Q: What surface does this antibody Fv cover on its target, a protein adenylyltransferase?

The target sequence: MGVKIEIQKLPKELRRKGLEEELADICRRNDIVFMAVFGSFVRGEQNRKSDIDIAIEFDKNSEKSLLDLVRIENELRRIFKRKVDLGIFSSLNPYIIEDVKREMRVFYEKR

The starting design: VH: QVQLQESGPGLVKPSETLSLTCTVSGFSIRDELWHWVRQAPGKGLEWLGVIDFFEKIFYNTPFTSRLTISVDTSKNQFSLKLSSVTAADTAVYYCARMPENAFDHWGQGTLVTVSS VL: EIVLTQSPDFQSVTPKEKVTITCRASQSVSKFLHWYQQKPDQSPKLLIKHVSQSESGIPSRFSGSGSGTDFTLTINSLEAEDAATYYCQQTLSLPVTFGQGTKLEIK

Predicted complex (target, then binder):
């Protein structure tokens, strides 16, 4: 059972050829079990300078450092060819988490 | 096959700016995080900071006001500038990479002496 | 900032003996604890990563163990070439920090 990316759940402005394979690869290499997009791209409020808001979760047995998060964010910026603001879903600010849950589009979740 | 090489002046006057370049060969600078570490004579290792290809930079707290790390992808190089140096900045300066959260490749190091 | 304290600071050792160097972290560093060897006038060399994983090409006499806050580097049968300074390092959080070093000399 490999990583299956539901590319159709991404905003169409972010879709491109080869994206599914690139996202699957980063998830496999980094023990990512959840990935979602939220924020301006989901709400249709984006402009040319907007960051992509991405939330992820790691496998419970995976141990990651702060430098691992920086590396993953850089890979995502390379994949999406634009700034990415990466956060850990379970660690999102309690003040915003309910809004994120309502709008987010989960394009990967390991079962 | 991956090689890191520091270069720059070995002598810098107090109050001036220390400037070093790390040249990376056998590996693309775009694909990793790049670190500077230094070691004063007879002392331990001190991490200075890290930069990635996309301008994400972290500096060790004592250096935040004096340290600038930059990258030049066209030359496959990254650089360090440390302003307002004193004798306390005399050290061997190393560039290094950390692909699995450990420094697997280090440059040979370059001694920079701060002296009038 | 996570402080790493090594023990001992210095040890004079006889070849063939077993040597143990400890590293204590001020808080848990999970698996992000690494060991380096540095010989005079040389760059540090990675020996052990993630507590116990030997880097390629490192003699089997070097091993690492520990968890949480207490870690050990062991040299099971010291060779003359092992005279060097040894550093532990944590990379769980920024700033990256090193222990103060343990210098081994041959008697």

A: It covers a loop from Glu63 to Ser65 and the helical stretch from Leu66 to Arg78. Target residues carry no prefix, while H: and L: mark the binder's heavy and light chains, each numbered sequentially. All structures and outcomes are computed rather than measured, with each effect resting on how a predicted interface is rated.

Q: The first round changes L:Ser30, which hydrogen-bonds to Glu63, to Tyr. Is that an upgrade over the start?

A: No, it's a predicted downgrade. The variant has no reliable modelled pose, so crowding by the large ring is only a guess.

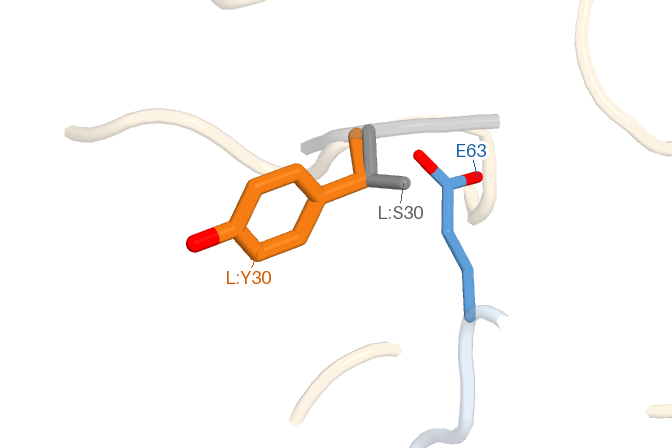
L:Ser30 to Tyr beside Glu63, with the old side chain gray, the new one orange and the target blue. These views use one predicted model apiece and draw its polar contacts as dashes; some don't hold up in repeat predictions, and the text doesn't count them.

Q: H:Asn101, in CDR-H3, hydrogen-bonds to Ser65 and Asp68. Would H:Asn101 to His compromise the binder's hold?

A: Yes, the hold is predicted to weaken. No trustworthy pose emerges, but a bulkier ring may be unable to reproduce the amide's bonds.

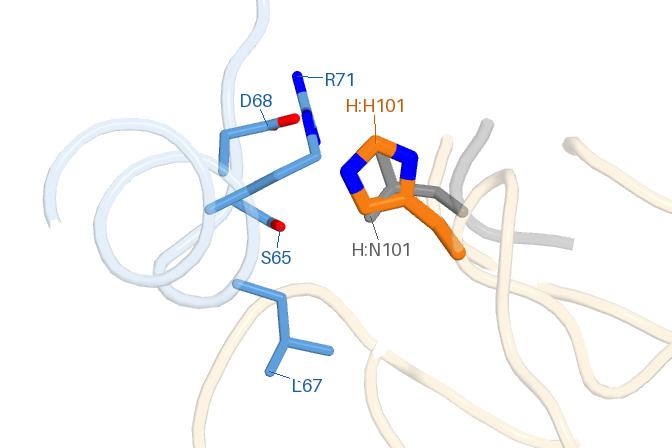
H:Asn101 to His, with Ser65, Leu67, Asp68 and Arg71.

Q: Give me a call on H:Asn101 to Gly, replacing that same amide: keep, cut or indifferent?

A: Cut; predicted binding worsens. The placement is again uncertain, but with both larger and smaller residues falling short, the amide itself probably matters.

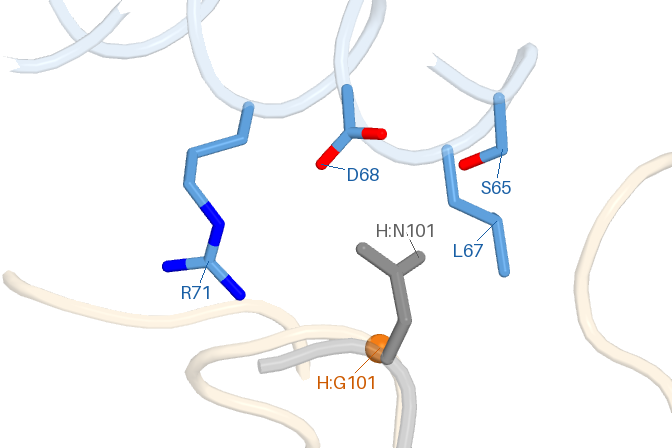
H:Asn101 to Gly, with Ser65, Leu67, Asp68 and Arg71.

Q: H:Lys56 forms a salt bridge with Glu73. Would swapping in H:Lys56 to Asn improve our hit?

A: No, it's a computed setback. There is no dependable structure to inspect, though a short, neutral side chain would presumably forfeit the charge pairing.

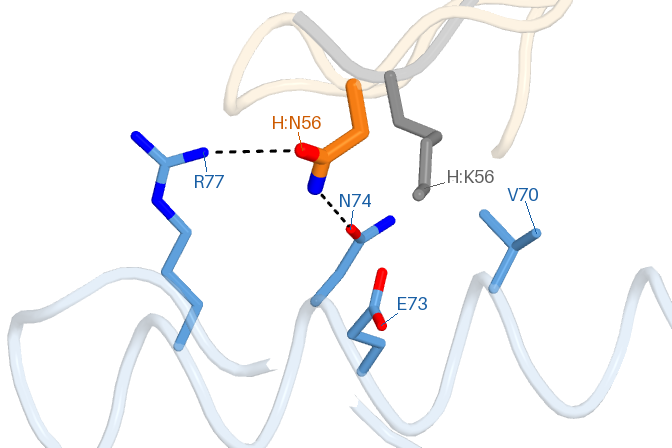
H:Lys56 to Asn, with Val70, Glu73, Asn74 and Arg77.

Q: H:Arg30 hydrogen-bonds through its backbone to Arg78. Is H:Arg30 to Lys an upgrade?

A: No, it's predicted to be a sideways move. The bond persists, probably because a backbone contact depends little on which long, positive side chain is attached.

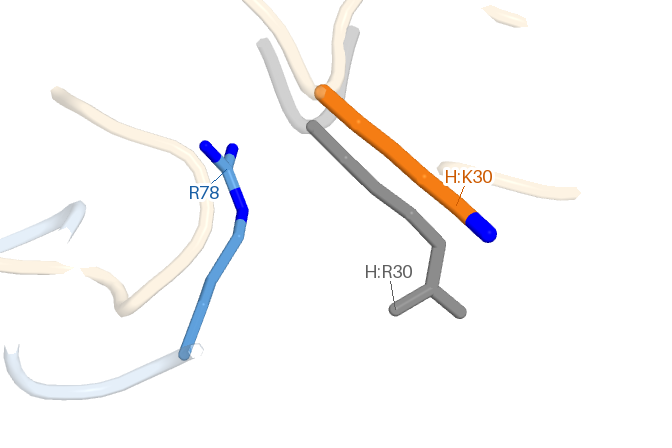
H:Arg30 to Lys beside Arg78.

Q: H:Phe58 rests against Val70. Would H:Phe58 to Tyr compromise the hold?

A: Unlikely; the modelled hold stays about the same, so the start remains the current lead. Tyr still covers Val70. H:Lys56 gains contact with Arg77, while Asn74 loses its hydrogen bond with H:Asp52 and its packing with H:Phe54, changes that may offset each other.

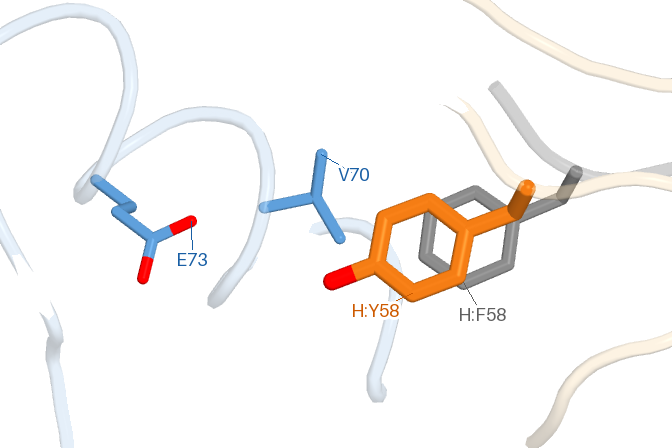
H:Phe58 to Tyr, with Val70 and Glu73.

Q: L:Lys31 grazes Glu63, and L:Val96 just reaches Leu67. What's the call on L:Lys31 to Tyr together with L:Val96 to Tyr?

A: Cut; binding is expected to worsen. The added rings may be too bulky, but the pose is unresolved and neither mutation can be blamed alone.

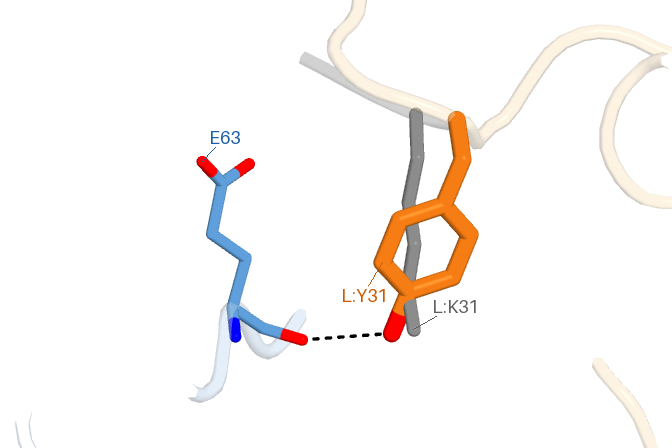
L:Lys31 to Tyr beside Glu63.

Q: Would L:Val96 to Leu alone, at that marginal contact with Leu67, improve our hit?

A: Yes, it's a predicted improvement and becomes the current lead. Leu still only brushes Leu67. Elsewhere, Arg71 gains packing from H:Leu33 and a hydrogen bond from H:Asn101, while H:Met98 loses its packing against Leu67. The longer side chain may help indirectly, by shifting the heavy-chain loops.

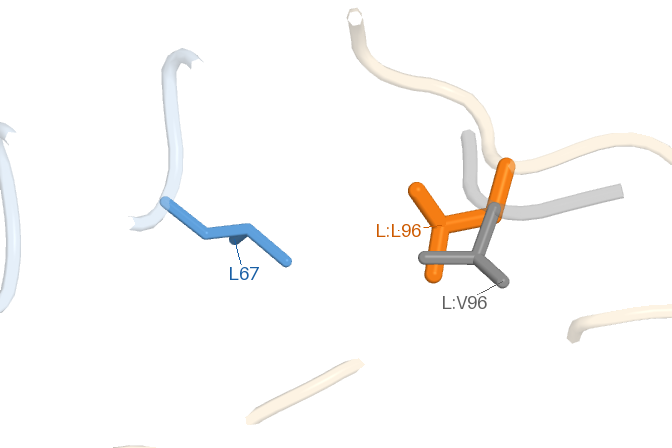
L:Val96 to Leu beside Leu67.

Q: Back to L:Ser30 and its hydrogen bond with Glu63. Is L:Ser30 to Gly an upgrade over the current lead?

A: Yes, it's a computed upgrade, carried forward with L:Leu96. Gly hardly contacts Glu63, but the backbone of L:Lys31 now hydrogen-bonds to that residue, and H:Met98 regains Leu67. A small, flexible residue may let CDR-L1 settle closer, which would also fit the poorer result with Tyr.

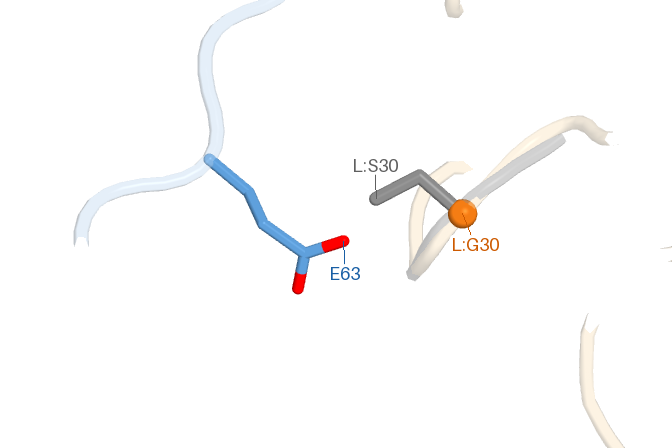
L:Ser30 to Gly beside Glu63.

Q: H:Phe53 skims Arg78, and L:Ser93 skims Leu66. Would H:Phe53 to Pro plus L:Ser93 to Asn compromise the hold?

A: Unlikely; the hold is predicted to tighten, and both join the current lead. Pro lightly touches Asn74 and Arg78, and Asn stays at the fringe of Leu66. H:Asn101 picks up a hydrogen bond to Ser65, as in the start, while the L:Thr91 backbone loses one. H:Asp52 stops packing against Asn74, as does H:Met98 against Leu67. These contacts don't explain the gain, and neither mutation can take sole credit.

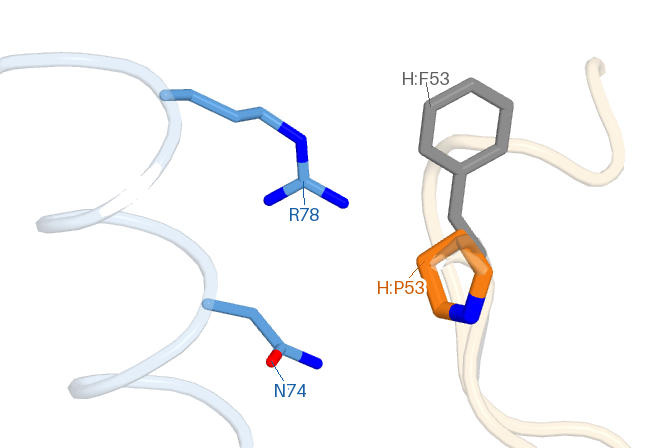
H:Phe53 to Pro, with Asn74 and Arg78.

Q: H:Asp52 still hydrogen-bonds to Asn74. Would trading the current lead for the H:Asp52 to Ile variant improve our hit?

A: No, the prediction is a setback. Ile lies against Val70 and Asn74, but its side chain cannot hydrogen-bond. The salt bridge from H:Glu32 to Arg71 disappears, along with packing of H:Leu33 on Val70 and H:Phe54 on Asn74. A branched hydrophobic group here seems to unsettle its neighbours.

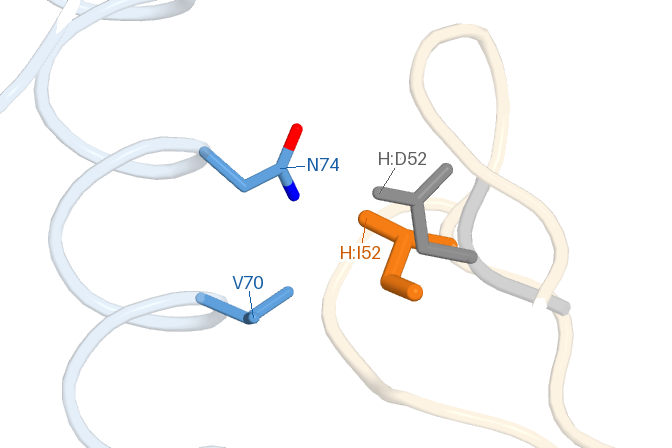
H:Asp52 to Ile, with Val70 and Asn74.

Q: H:Phe54 lies across Asn74, Arg77 and Arg78, while L:Leu94 sits against Leu66 and Leu67. Is H:Phe54 to Tyr with L:Leu94 to Phe an upgrade?

A: No, it's a modelled downgrade. Both positions keep their partners, and L:Asn93 now nestles against Leu66, but H:Arg30 loses its bond to Arg78 and H:Leu33 its packing with Leu67. Extra bulk at either site may displace CDR-H1.

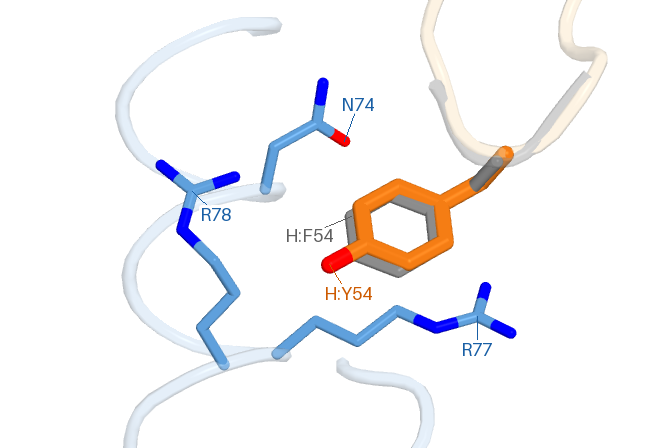
H:Phe54 to Tyr, with Asn74, Arg77 and Arg78.

Q: And L:Leu94 to Asp alone, at that contact with Leu66 and Leu67: keep, cut or indifferent?

A: Indifferent; predicted binding is flat, and the current lead retains Leu. Asp packs only against Leu66, which H:Phe58 now also reaches, while L:Leu96 loses packing with Leu67. The new contact may compensate, and the position may be exposed enough to tolerate a charge.

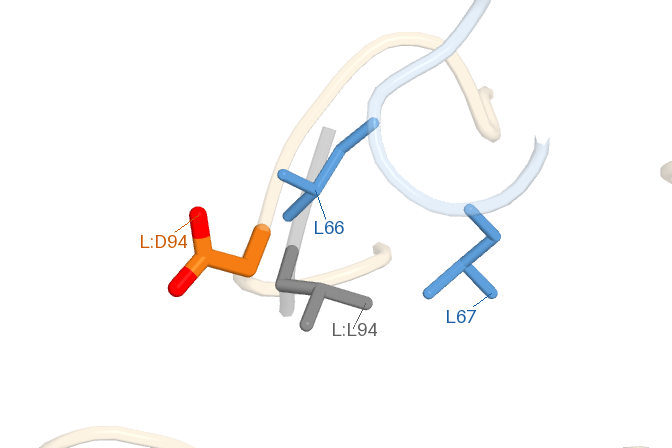
L:Leu94 to Asp, with Leu66 and Leu67.

Q: In the current lead, L:Leu96 rests against Leu67. Would L:Leu96 to Trp compromise the hold?

A: Yes, and by a large predicted margin. Trp still meets Leu67, but L:Leu94 no longer packs there, and the backbone-to-backbone hydrogen bond between L:Leu92 and Leu66 is lost. The big indole probably wedges CDR-L3 away from the helix.

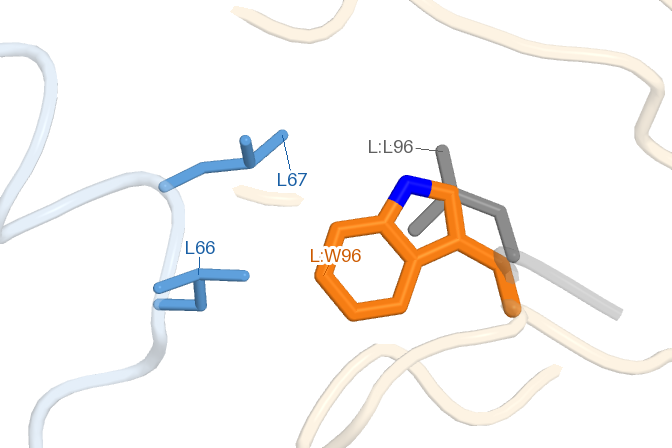
L:Leu96 to Trp, with Leu66 and Leu67.

Q: With H:Phe54 spanning Asn74, Arg77 and Arg78, and L:Leu96 on Leu67, what's the call on a round pairing H:Phe54 to Met with L:Leu96 to Ile?

A: Cut; computed binding is far worse. Met retains only Arg77, and Ile scarcely reaches Leu67. Losing the flat ring and moving the aliphatic branch could each thin the packing, but their shares can't be separated.

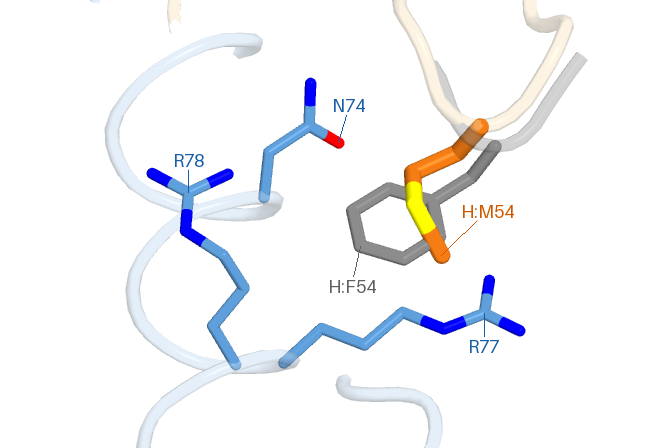
H:Phe54 to Met, with Asn74, Arg77 and Arg78.

Q: Which design ranks best overall?

A: The one combining L:Val96 to Leu, L:Ser30 to Gly, H:Phe53 to Pro and L:Ser93 to Asn. Its predicted binding is far better than the start's, with moderate confidence in the modelled interface.

Its sequence: VH: QVQLQESGPGLVKPSETLSLTCTVSGFSIRDELWHWVRQAPGKGLEWLGVIDPFEKIFYNTPFTSRLTISVDTSKNQFSLKLSSVTAADTAVYYCARMPENAFDHWGQGTLVTVSS VL: EIVLTQSPDFQSVTPKEKVTITCRASQSVGKFLHWYQQKPDQSPKLLIKHVSQSESGIPSRFSGSGSGTDFTLTINSLEAEDAATYYCQQTLNLPLTFGQGTKLEIK

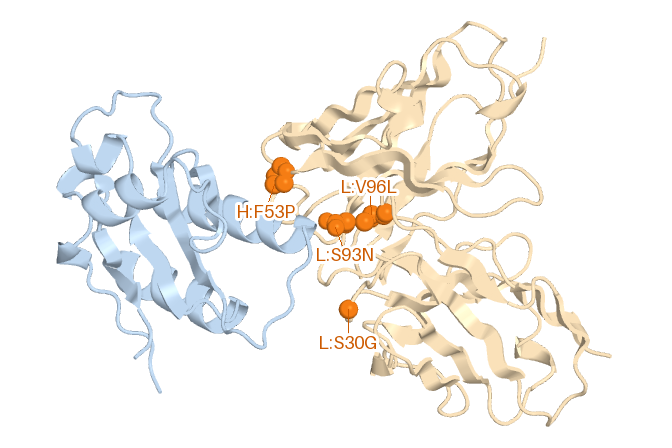
The whole final complex, with the target pale blue, the binder pale orange and side chains that differ from the start as orange spheres.

Q: So what does this target want from a binder?

A: The predictions favor hydrophobic cover for Leu66, Leu67 and Val70, supplied by H:Leu33, H:Phe58, L:Leu94 and L:Leu96. Around that patch they favor matched polar partners: acidic H:Glu32 for Arg71, basic H:Lys56 for Glu73, H:Asp52 for Asn74, and the H:Asn101 amide for Ser65 and Asp68. Aromatic rings cover both ends, H:Phe54 near Arg77 and Arg78 and L:Phe32 on the loop, where tiny L:Gly30 is preferred nearby. Backbone hydrogen bonds from H:Arg30, H:Met98, L:Lys31 and L:Leu92 complete the interface.

There is some latitude, as H:Arg30 tolerates Lys, H:Phe58 Tyr and L:Leu94 Asp. The predictions argue against large rings in place of L:Gly30 or L:Leu96, a hydrophobic replacement for H:Asp52, and giving up the H:Lys56 charge or the H:Asn101 amide. Keeping H:Phe54 also looks prudent, though its replacements appear only alongside other mutations.